Scientist: I am looking at an antibody Fv designed against a fimbrial protein from Enterobacterales.

Target: MSTNYVIQPLETVTVWDDAEPIIPTVSKSVIVTNNGETKLEVVNYWAPPSHVFYPDTTYWVEPNDTIIVQAPERSFYYYRVNVTNSDDTKVGAAIVEILD

Starting design: VH: QVQLVQSGAEVKKPGASVKVSCKGSGYTFTTYYMHWVRQAPGQRLEWIGEIDPMRGKAKYNQKFKGRVTLTVDISASTAYMELSSLRSEDTAVYYCARGNTLDVGVLAIWGQGTLVTVSS VL: DVVMTQSPLSLPVTPGEPASISCRSSQSLEDEFGGLDLNWYLQKPGQSPQLLIYGASNRASGVPDRFSGSGSGTDFTLKISRVEAEDVGVYYCMQSFDGLGTFGQGTKVEIK

Folding the sequences together gives this model.
């Protein structure tokens, strides 16, 4: 199942938000397709019980490219994948699919 | 120009419910979590809860769990907070605030506030 | 639950002079990686709150550099290097270390 995002200039959207506050788990991988005209920054984050999020990996996705944000082989209490439109004037777009 | 505009003041009797709206504009409504905070007269700010507008998933301060419901209408770019079984101590200004994508405590954009008065 | 305690609760200041506000939490707000979950807000008279500092020491966009935050563990400080008339209002610290929000009592800053 995929979701379409329209991302305003310099805006950041959370496309995957996995919260396992009782028993931390390995999260899911995320496919990001840049179907817009702008360069996208994709970053996955994790947090301990403190909810302070730490970046894991940064991806840059050019127009018409697709990347897979692999879930790290670690258990997390909190895990997020964010997509930022790096352009300061043009609207960006992404198609995002969460893998089981 | 990011803006959050809330519904007008309300006067309620104890035991009633109130539903406050918060319309977001100037940004993509589904990309940011919406938070609710209240302030009783002369009291500190008090966090009520948050909602992920894309997924409709809410998290609540335990103090309000069971009496508060957070919802969104994506097509209207509007978030709602409904508080039931009202008491006089629920008299407060209720704010919506747009969070960031990482942390509940980072509330950069606030609505103008909605006064809810509960009196017999 | 985490209890947040501010001091002083009232802080009269002279324009141009520094101001310092303390915030103490009942539990450490520092995780094992050094992350700090402490934020500061200003509520000017008749206005909604506005974010000043996040993560204990990071200024929010548009906040003048006369505002600075510091601290670790349970003890945090907001400093204003030179208070201006527009800085009057109530300052709140906030923690979200437990994934919920808790504000301090507020510190009222006013010009003398």
């Amino acid at each position: 199942m995929s979701t379409n995002y329209v991302i305003q200039p310099l805006e950041t959207v959370t496309v995957w938000d996995d919260a396992e506050p009782i028993i931390p788990t390995v999260s899911k991988s995320v496919i990001v397709t840049n179907n817009g005209e702008t360069k996208l920054e994709v970053v996955n984050y994790w947090a301990p019980p403190s909810h302070v999020f730490y970046p894991d990996t940064t991806y840059w996705v050019e127009p018409n490219d697709t990347i897979i944000v692999q879930a790290p082989e670690r258990s997390f209490y909190y895990y997020r994948v964010n997509v930022t439109n790096s352009d300061d004037t043009k609207v960006g777009a992404a198609i995002v699919e969460i893998l089981d | 120009q990011v803006q959050l505009v809330q519904s007008g003041a309300e006067v309620k009797k104890p035991g009633a419910s109130v539903k406050v709206s918060c319309k977001g504009s100037g940004y993509t409504f589904t990309t940011y979590y919406m938070h609710w905070v209240r302030q009783a007269p002369g009291q500190r700010l008090e966090w009520i809860g948050e909602i992920d507008p894309m997924r409709g998933k809410a998290k609540y301060n335990q103090k309000f769990k069971g009496r508060v419901t957070l919802t969104v209408d994506i097509s209207a770019s509007t978030a709602y907070m409904e508080l039931s079984s009202l008491r006089s101590e629920d008299t407060a200004v209720y704010y919506c605030a747009r969070g960031n994508t990482l942390d509940v405590g980072v509330l950069a954009i606030w609505g103008q506030g909605t006064l809810v008065t509960v009196s017999s | 639950d985490v209890v947040m305690t501010q001091s002083p609760l009232s802080l009269p200041v002279t324009p141009g002079e520094p101001a310092s506000i303390s915030c103490r939490s009942s539990q450490s707000l520092e995780d094992e990686f050094g992350g700090l979950d402490l934020n500061w807000y200003l509520q000017k008279p008749g206005q909604s709150p506005q974010l000043l500092i996040y993560g204990a020491s990071n200024r929010a966009s548009g906040v003048p550099d006369r505002f600075s935050g510091s601290g670790s563990g349970t003890d945090f400080t907001l400093k204003i290097s030179r208070v201006e008339a527009e800085d009057v209002g109530v300052y709140y610290c906030m923690q979200s270390f437990d994934g919920l929000g808790t504000f301090g009592q507020g510190t009222k800053v006013e010009i003398k």

How does it sit?

Colleague: VH lies along the target's strands, hydrogen bonding to Glu11, Asp17, Arg80 and Asn82 and resting against Tyr45 and Phe53. VL meets the target stretch from Trp46 to Tyr54, which is mostly loop. Numbering is sequential along each chain and follows no antibody scheme. All structures and outcomes here are computed predictions, untested by experiment.

Scientist: What does VL D31Y in CDR-L1 do?

Colleague: It is expected to reduce affinity, so the starting design remains the incumbent, our best so far. VL Asp31 lies against target Pro48 and hydrogen bonds to Ser50 and Tyr54. With tyrosine, the Fv cannot be placed reliably. The ring may be too large for a site suited to a short hydrogen bond acceptor.

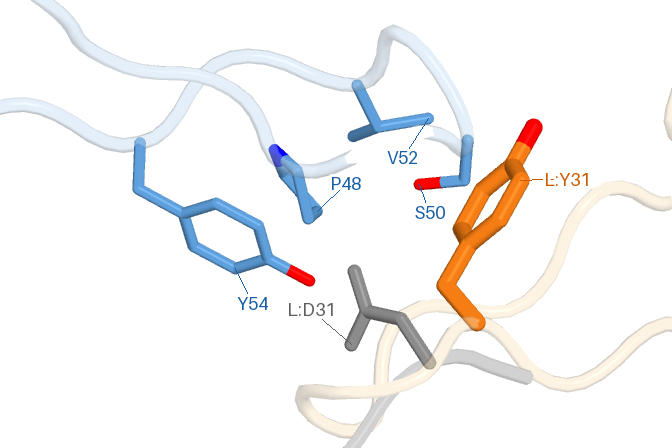
VL D31Y, with the old side chain gray, the new one orange, and target Pro48, Ser50, Val52 and Tyr54 blue. In every panel, a dashed line is a polar contact in that particular model; the text follows the consensus of the predictions, so the two can differ.

Scientist: And VH R55F in CDR-H2?

Colleague: The calculation disfavors it. The arginine hydrogen bonds to the backbone of target Thr14 and Val15. A phenylalanine side chain cannot do that, which may be why this variant's binding mode is uncertain.

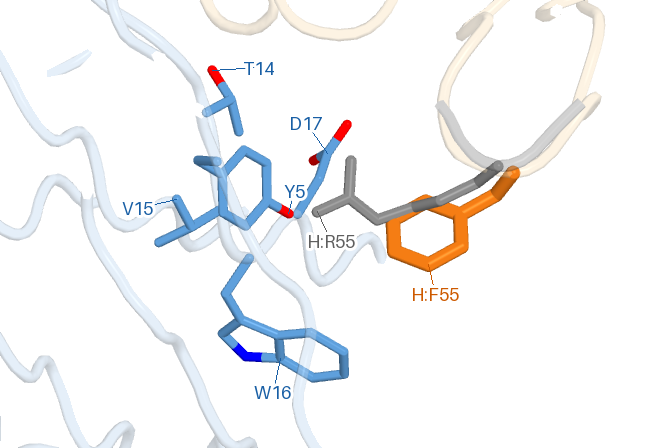
VH R55F laid onto the earlier design's pose, near target Tyr5 and Thr14 through Asp17.

Scientist: How does VH T101L in CDR-H3 fare?

Colleague: It is expected to enhance affinity and becomes the incumbent. Threonine touched target Thr14 and hydrogen bonded to Asn82; leucine leans on Thr12 instead, keeping the backbone bond to Arg80. VH Leu102 and Val104 gain backbone bonds with target Phe53 and His51, respectively, and VH Tyr33 meets that histidine, although VL loses some contact with target Ser50 and Tyr54. The benefit may come from reseating the whole loop.

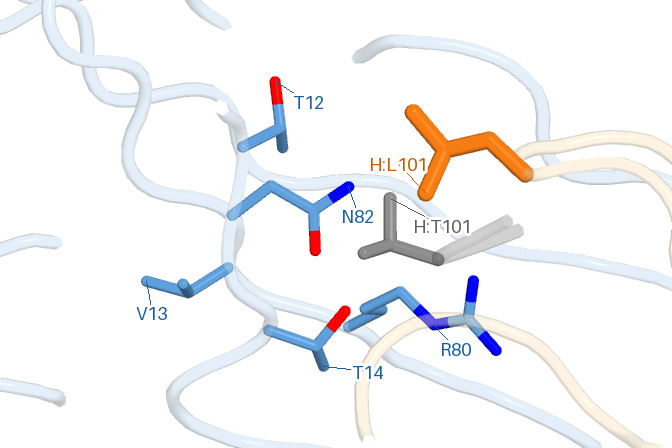
VH T101L with target Thr12, Val13, Thr14, Arg80 and Asn82.

Scientist: What about VH L102S, next door?

Colleague: That is strongly disfavored by the calculation. Leucine nestles against the rings of target Tyr45 and Phe53, and with serine no dependable complex emerges. A small polar group probably leaves that hydrophobic patch uncovered.

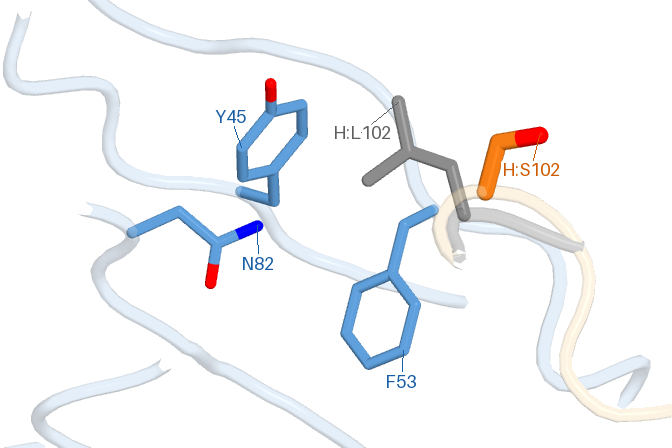
VH L102S beside target Tyr45, Phe53 and Asn82.

Scientist: What happens with VH Y33E in CDR-H1?

Colleague: Affinity is expected to fall sharply. The tyrosine rests on target His51, whereas the glutamate variant has no clear placement. It gives up an aromatic ring and may also be repelled by nearby target Asp17.

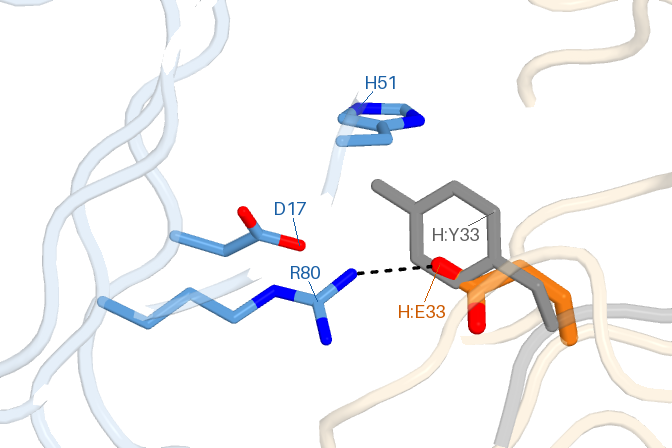
VH Y33E near target Asp17, His51 and Arg80.

Scientist: And VL S96A in CDR-L3?

Colleague: Predicted affinity is about the same, so the incumbent stays. Either side chain only grazes target Ser50, suggesting that the hydroxyl contributes little. VH Thr31 picks up contact with target Thr14, and VL Phe97 with target Ser50, without evident benefit.

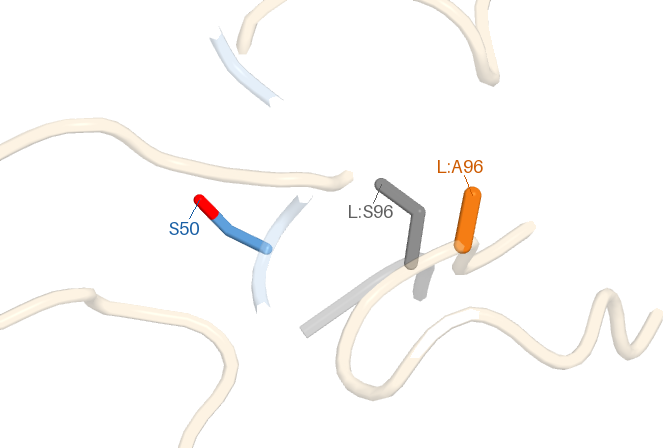
VL S96A beside target Ser50.

Scientist: How about VH V104N in CDR-H3?

Colleague: The calculation has no real preference, and valine is retained. Both residues touch target His51 and bond to its backbone. Asparagine adds another hydrogen bond to it but loses contact with target Phe53, while VL Glu32 gains a salt bridge to target Arg74. These changes may cancel out.

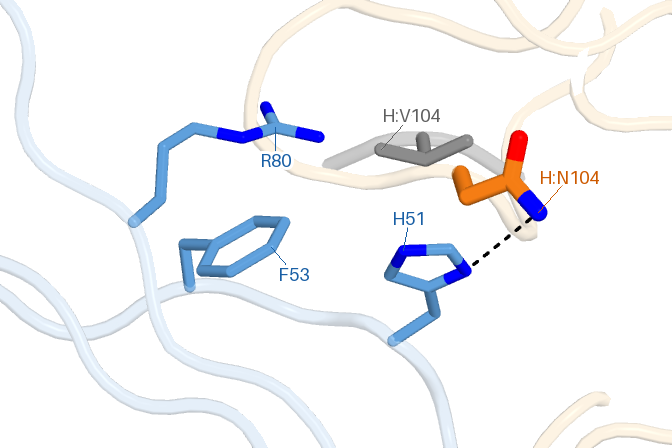
VH V104N with target His51, Phe53 and Arg80.

Scientist: Suppose VH D52Y in CDR-H2 is combined with VL D37W in CDR-L1.

Colleague: The pair is expected to reduce affinity greatly. In the incumbent, VH Asp52 sits near the like charge of target Asp17, and VL Asp37 brushes target Ser50 and Val52. With both large rings present, the model cannot settle on a docking. Crowding is plausible, but neither substitution can be blamed separately.

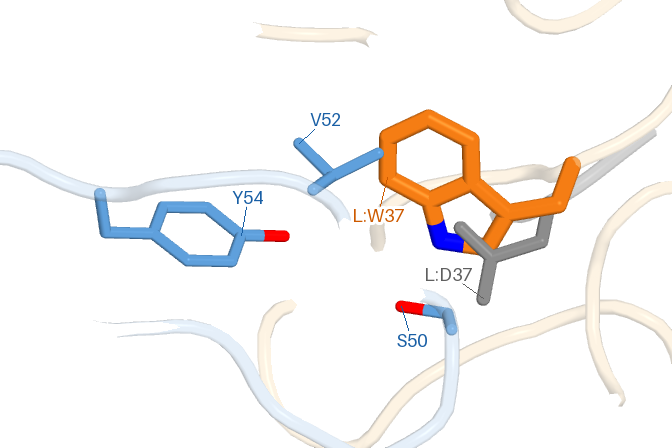
VL D37W near target Ser50, Val52 and Tyr54.

Scientist: Back in CDR-H1, what does VH Y33A do?

Colleague: It is heavily disfavored by the calculation. The ring that met target His51 is gone, and the Fv's position becomes uncertain. Since neutral alanine and charged glutamate both fare badly, losing the tyrosine is a simpler explanation than repulsion alone.

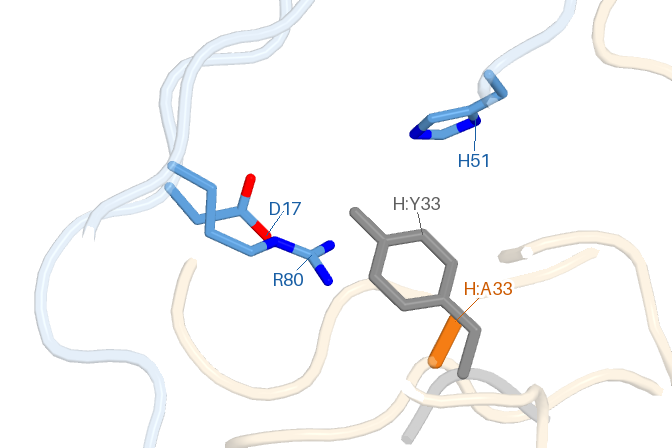
VH Y33A with target Asp17, His51 and Arg80.

Scientist: And VH L102R in CDR-H3?

Colleague: A large drop in affinity is expected. Leucine's fit against target Tyr45 and Phe53 gives way to an unreliable model. Arginine brings positive charge near target Arg80, but taken with serine, the likelier common problem is a polar group on an aromatic patch.

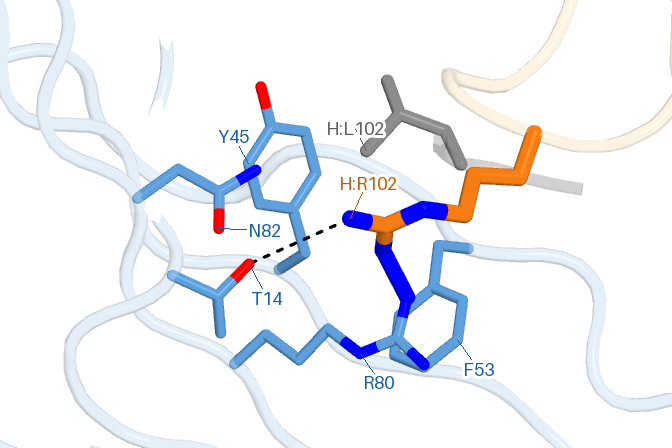
VH L102R among target Thr14, Tyr45, Phe53, Arg80 and Asn82.

Scientist: What does VL D31Y do on the present incumbent?

Colleague: Here the calculation disfavors it strongly. The aspartate still touches target Pro48 and hydrogen bonds to Tyr54, and tyrosine again leaves the complex poorly defined. Both backgrounds suggest that a compact acceptor suits this spot.

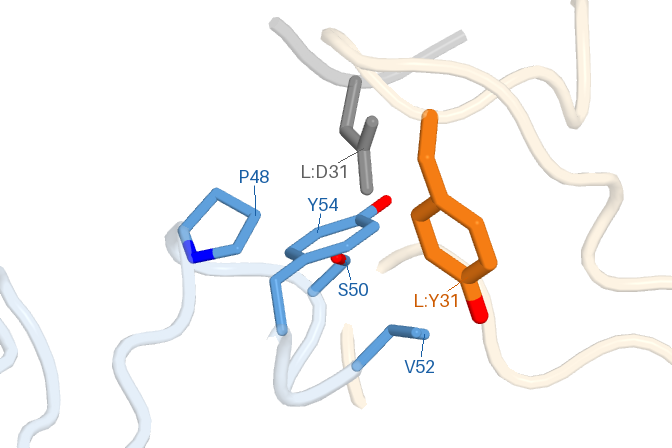
VL D31Y beside target Pro48, Ser50, Val52 and Tyr54.

Scientist: What about VH R55P in CDR-H2?

Colleague: It is expected to reduce affinity substantially, and no trustworthy arrangement is found. The arginine only skims target Asp17 in this incumbent, so its contacts do not explain so large an effect. Proline might distort the loop, and like phenylalanine it has no side-chain hydrogen bond donor.

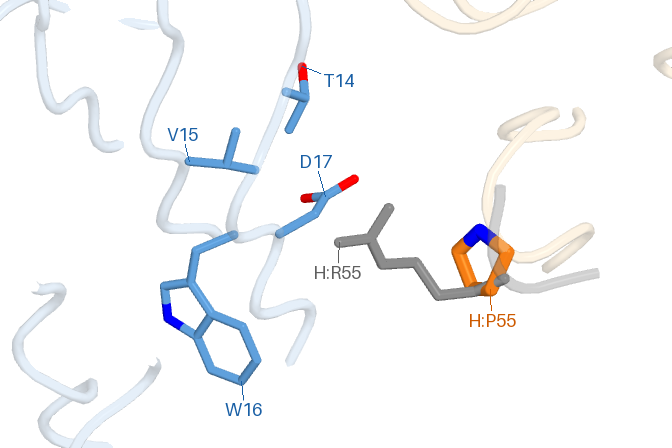
VH R55P near target Thr14, Val15, Trp16 and Asp17.

Scientist: How does VH D103N in CDR-H3 compare?

Colleague: This variant is favored by the calculation and takes over as incumbent. Both side chains make only glancing contact with target His51 and Val52, while VH Arg55 gains a salt bridge to target Asp17. Removing a negative charge may help against this acidic target, though the local contacts offer no explanation.

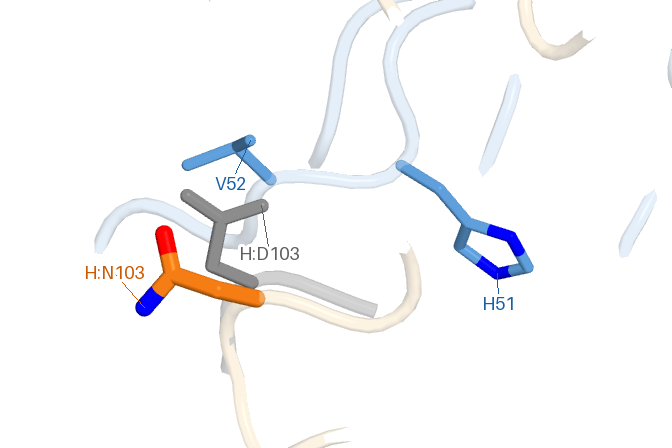
VH D103N beside target His51 and Val52.

Scientist: What of VL D37S in CDR-L1 together with VL F97W in CDR-L3?

Colleague: Together they are expected to enhance affinity, and both are carried forward. VL Phe97 shared a backbone bond with target Ser50; tryptophan lies against both Pro49 and Ser50. VL Asp37 pressed on target Ser50, which the smaller serine only brushes. VH Thr28 and Thr31 gain contact with target Val13, and VH Thr31 bonds to the backbone of target Thr14. The VH Arg55 salt bridge is lost, as is the backbone bond from VH Val104 to target His51. A broad ring against proline is plausible chemistry, but the credit belongs to the pair.

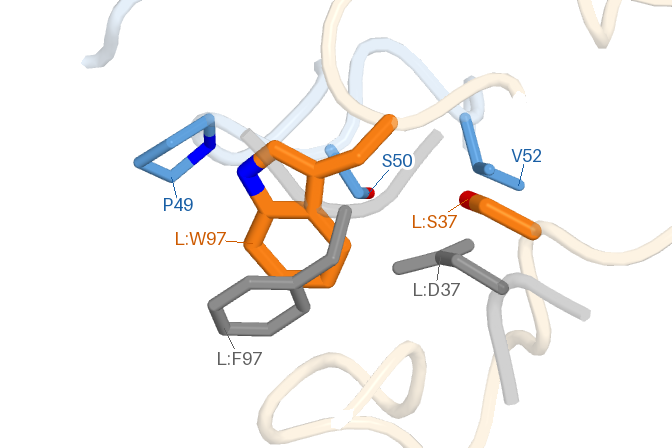
VL F97W and VL D37S with target Pro49, Ser50 and Val52.

Scientist: And VH L102F in CDR-H3?

Colleague: Expected affinity is essentially unchanged, so leucine stays. Phenylalanine covers the same target residues, Tyr45 and Phe53, and keeps the backbone bond to the latter. Alongside serine and arginine, this suggests that hydrophobic bulk matters more than exact shape.

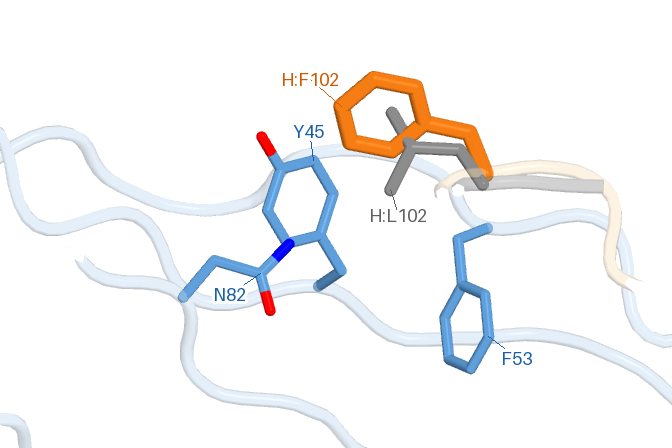
VH L102F near target Tyr45, Phe53 and Asn82.

Scientist: What does VH D52N in CDR-H2 do?

Colleague: The calculation favors it, making it the incumbent. Aspartate held a negative charge close to target Asp17, whereas asparagine hydrogen bonds to it. Repulsion probably becomes attraction with almost no change in size. VH Met54 also gains contact with target Val15, while VH Arg55 leaves target Ala19.

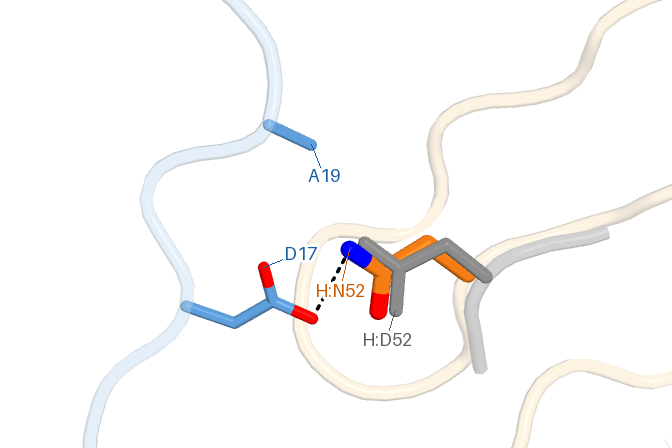
VH D52N with target Asp17 and Ala19.

Scientist: How about VL F33Y in CDR-L1?

Colleague: It makes little difference to predicted affinity and is not kept. Either ring sits against target Trp46, Pro48 and Tyr54, so the hydroxyl seems to add little. Elsewhere, VH Lys57 loses its salt bridge to target Glu20.

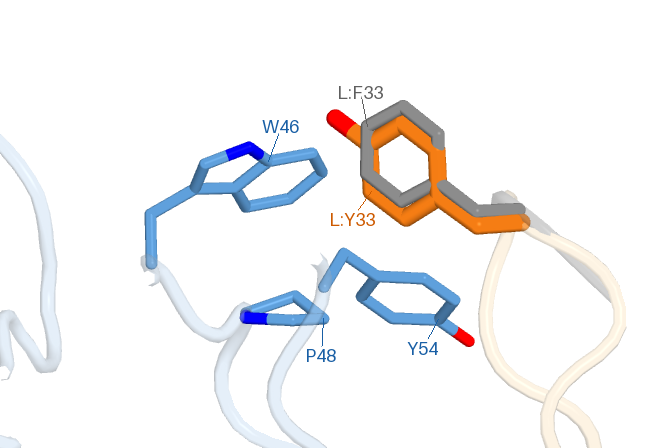
VL F33Y beside target Trp46, Pro48 and Tyr54.

Scientist: Which design is best overall?

Colleague: The one carrying VH D52N, T101L and D103N with VL D37S and F97W. The calculation strongly favors it over the start, and its interface is modelled with confidence.

Final design: VH: QVQLVQSGAEVKKPGASVKVSCKGSGYTFTTYYMHWVRQAPGQRLEWIGEINPMRGKAKYNQKFKGRVTLTVDISASTAYMELSSLRSEDTAVYYCARGNLLNVGVLAIWGQGTLVTVSS VL: DVVMTQSPLSLPVTPGEPASISCRSSQSLEDEFGGLSLNWYLQKPGQSPQLLIYGASNRASGVPDRFSGSGSGTDFTLKISRVEAEDVGVYYCMQSWDGLGTFGQGTKVEIK

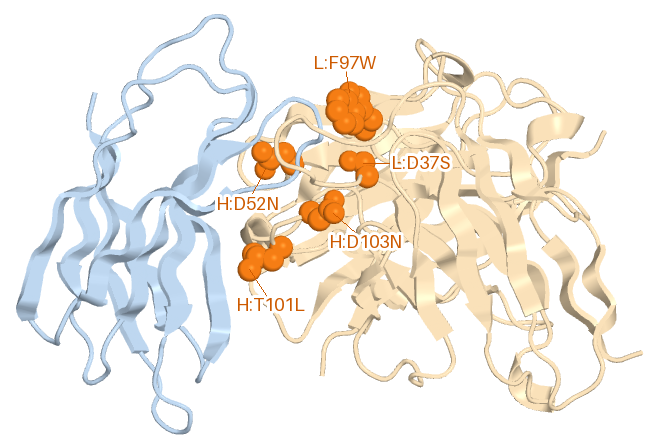
The whole final complex, with the target pale blue, the binder pale orange and side chains that differ from the start as orange spheres.

Scientist: So what does this target want from a binder?

Colleague: The predictions favor hydrophobic cover for its aromatic residues and prolines. That means leucine or phenylalanine at VH 102 against target Tyr45 and Phe53, VH Tyr33 against target His51, and phenylalanine or tyrosine at VL 33 against target Trp46, Pro48 and Tyr54. They also prefer VH Leu101 by target Thr12 and, as a pair, VL Trp97 and Ser37 by target Pro49 and Ser50.

Among polar residues, they favor VL Asp31 bonding to target Ser50 and Tyr54, the donors VH Asn52 and Arg55 facing target Asp17, and neutral asparagine at VH 103. They argue against acidic side chains near target Asp17, polar ones at VH 102, removing the ring at VH 33, and phenylalanine or proline at VH 55. Large rings are also disfavored at VL 31, and at VH 52 and VL 37 together.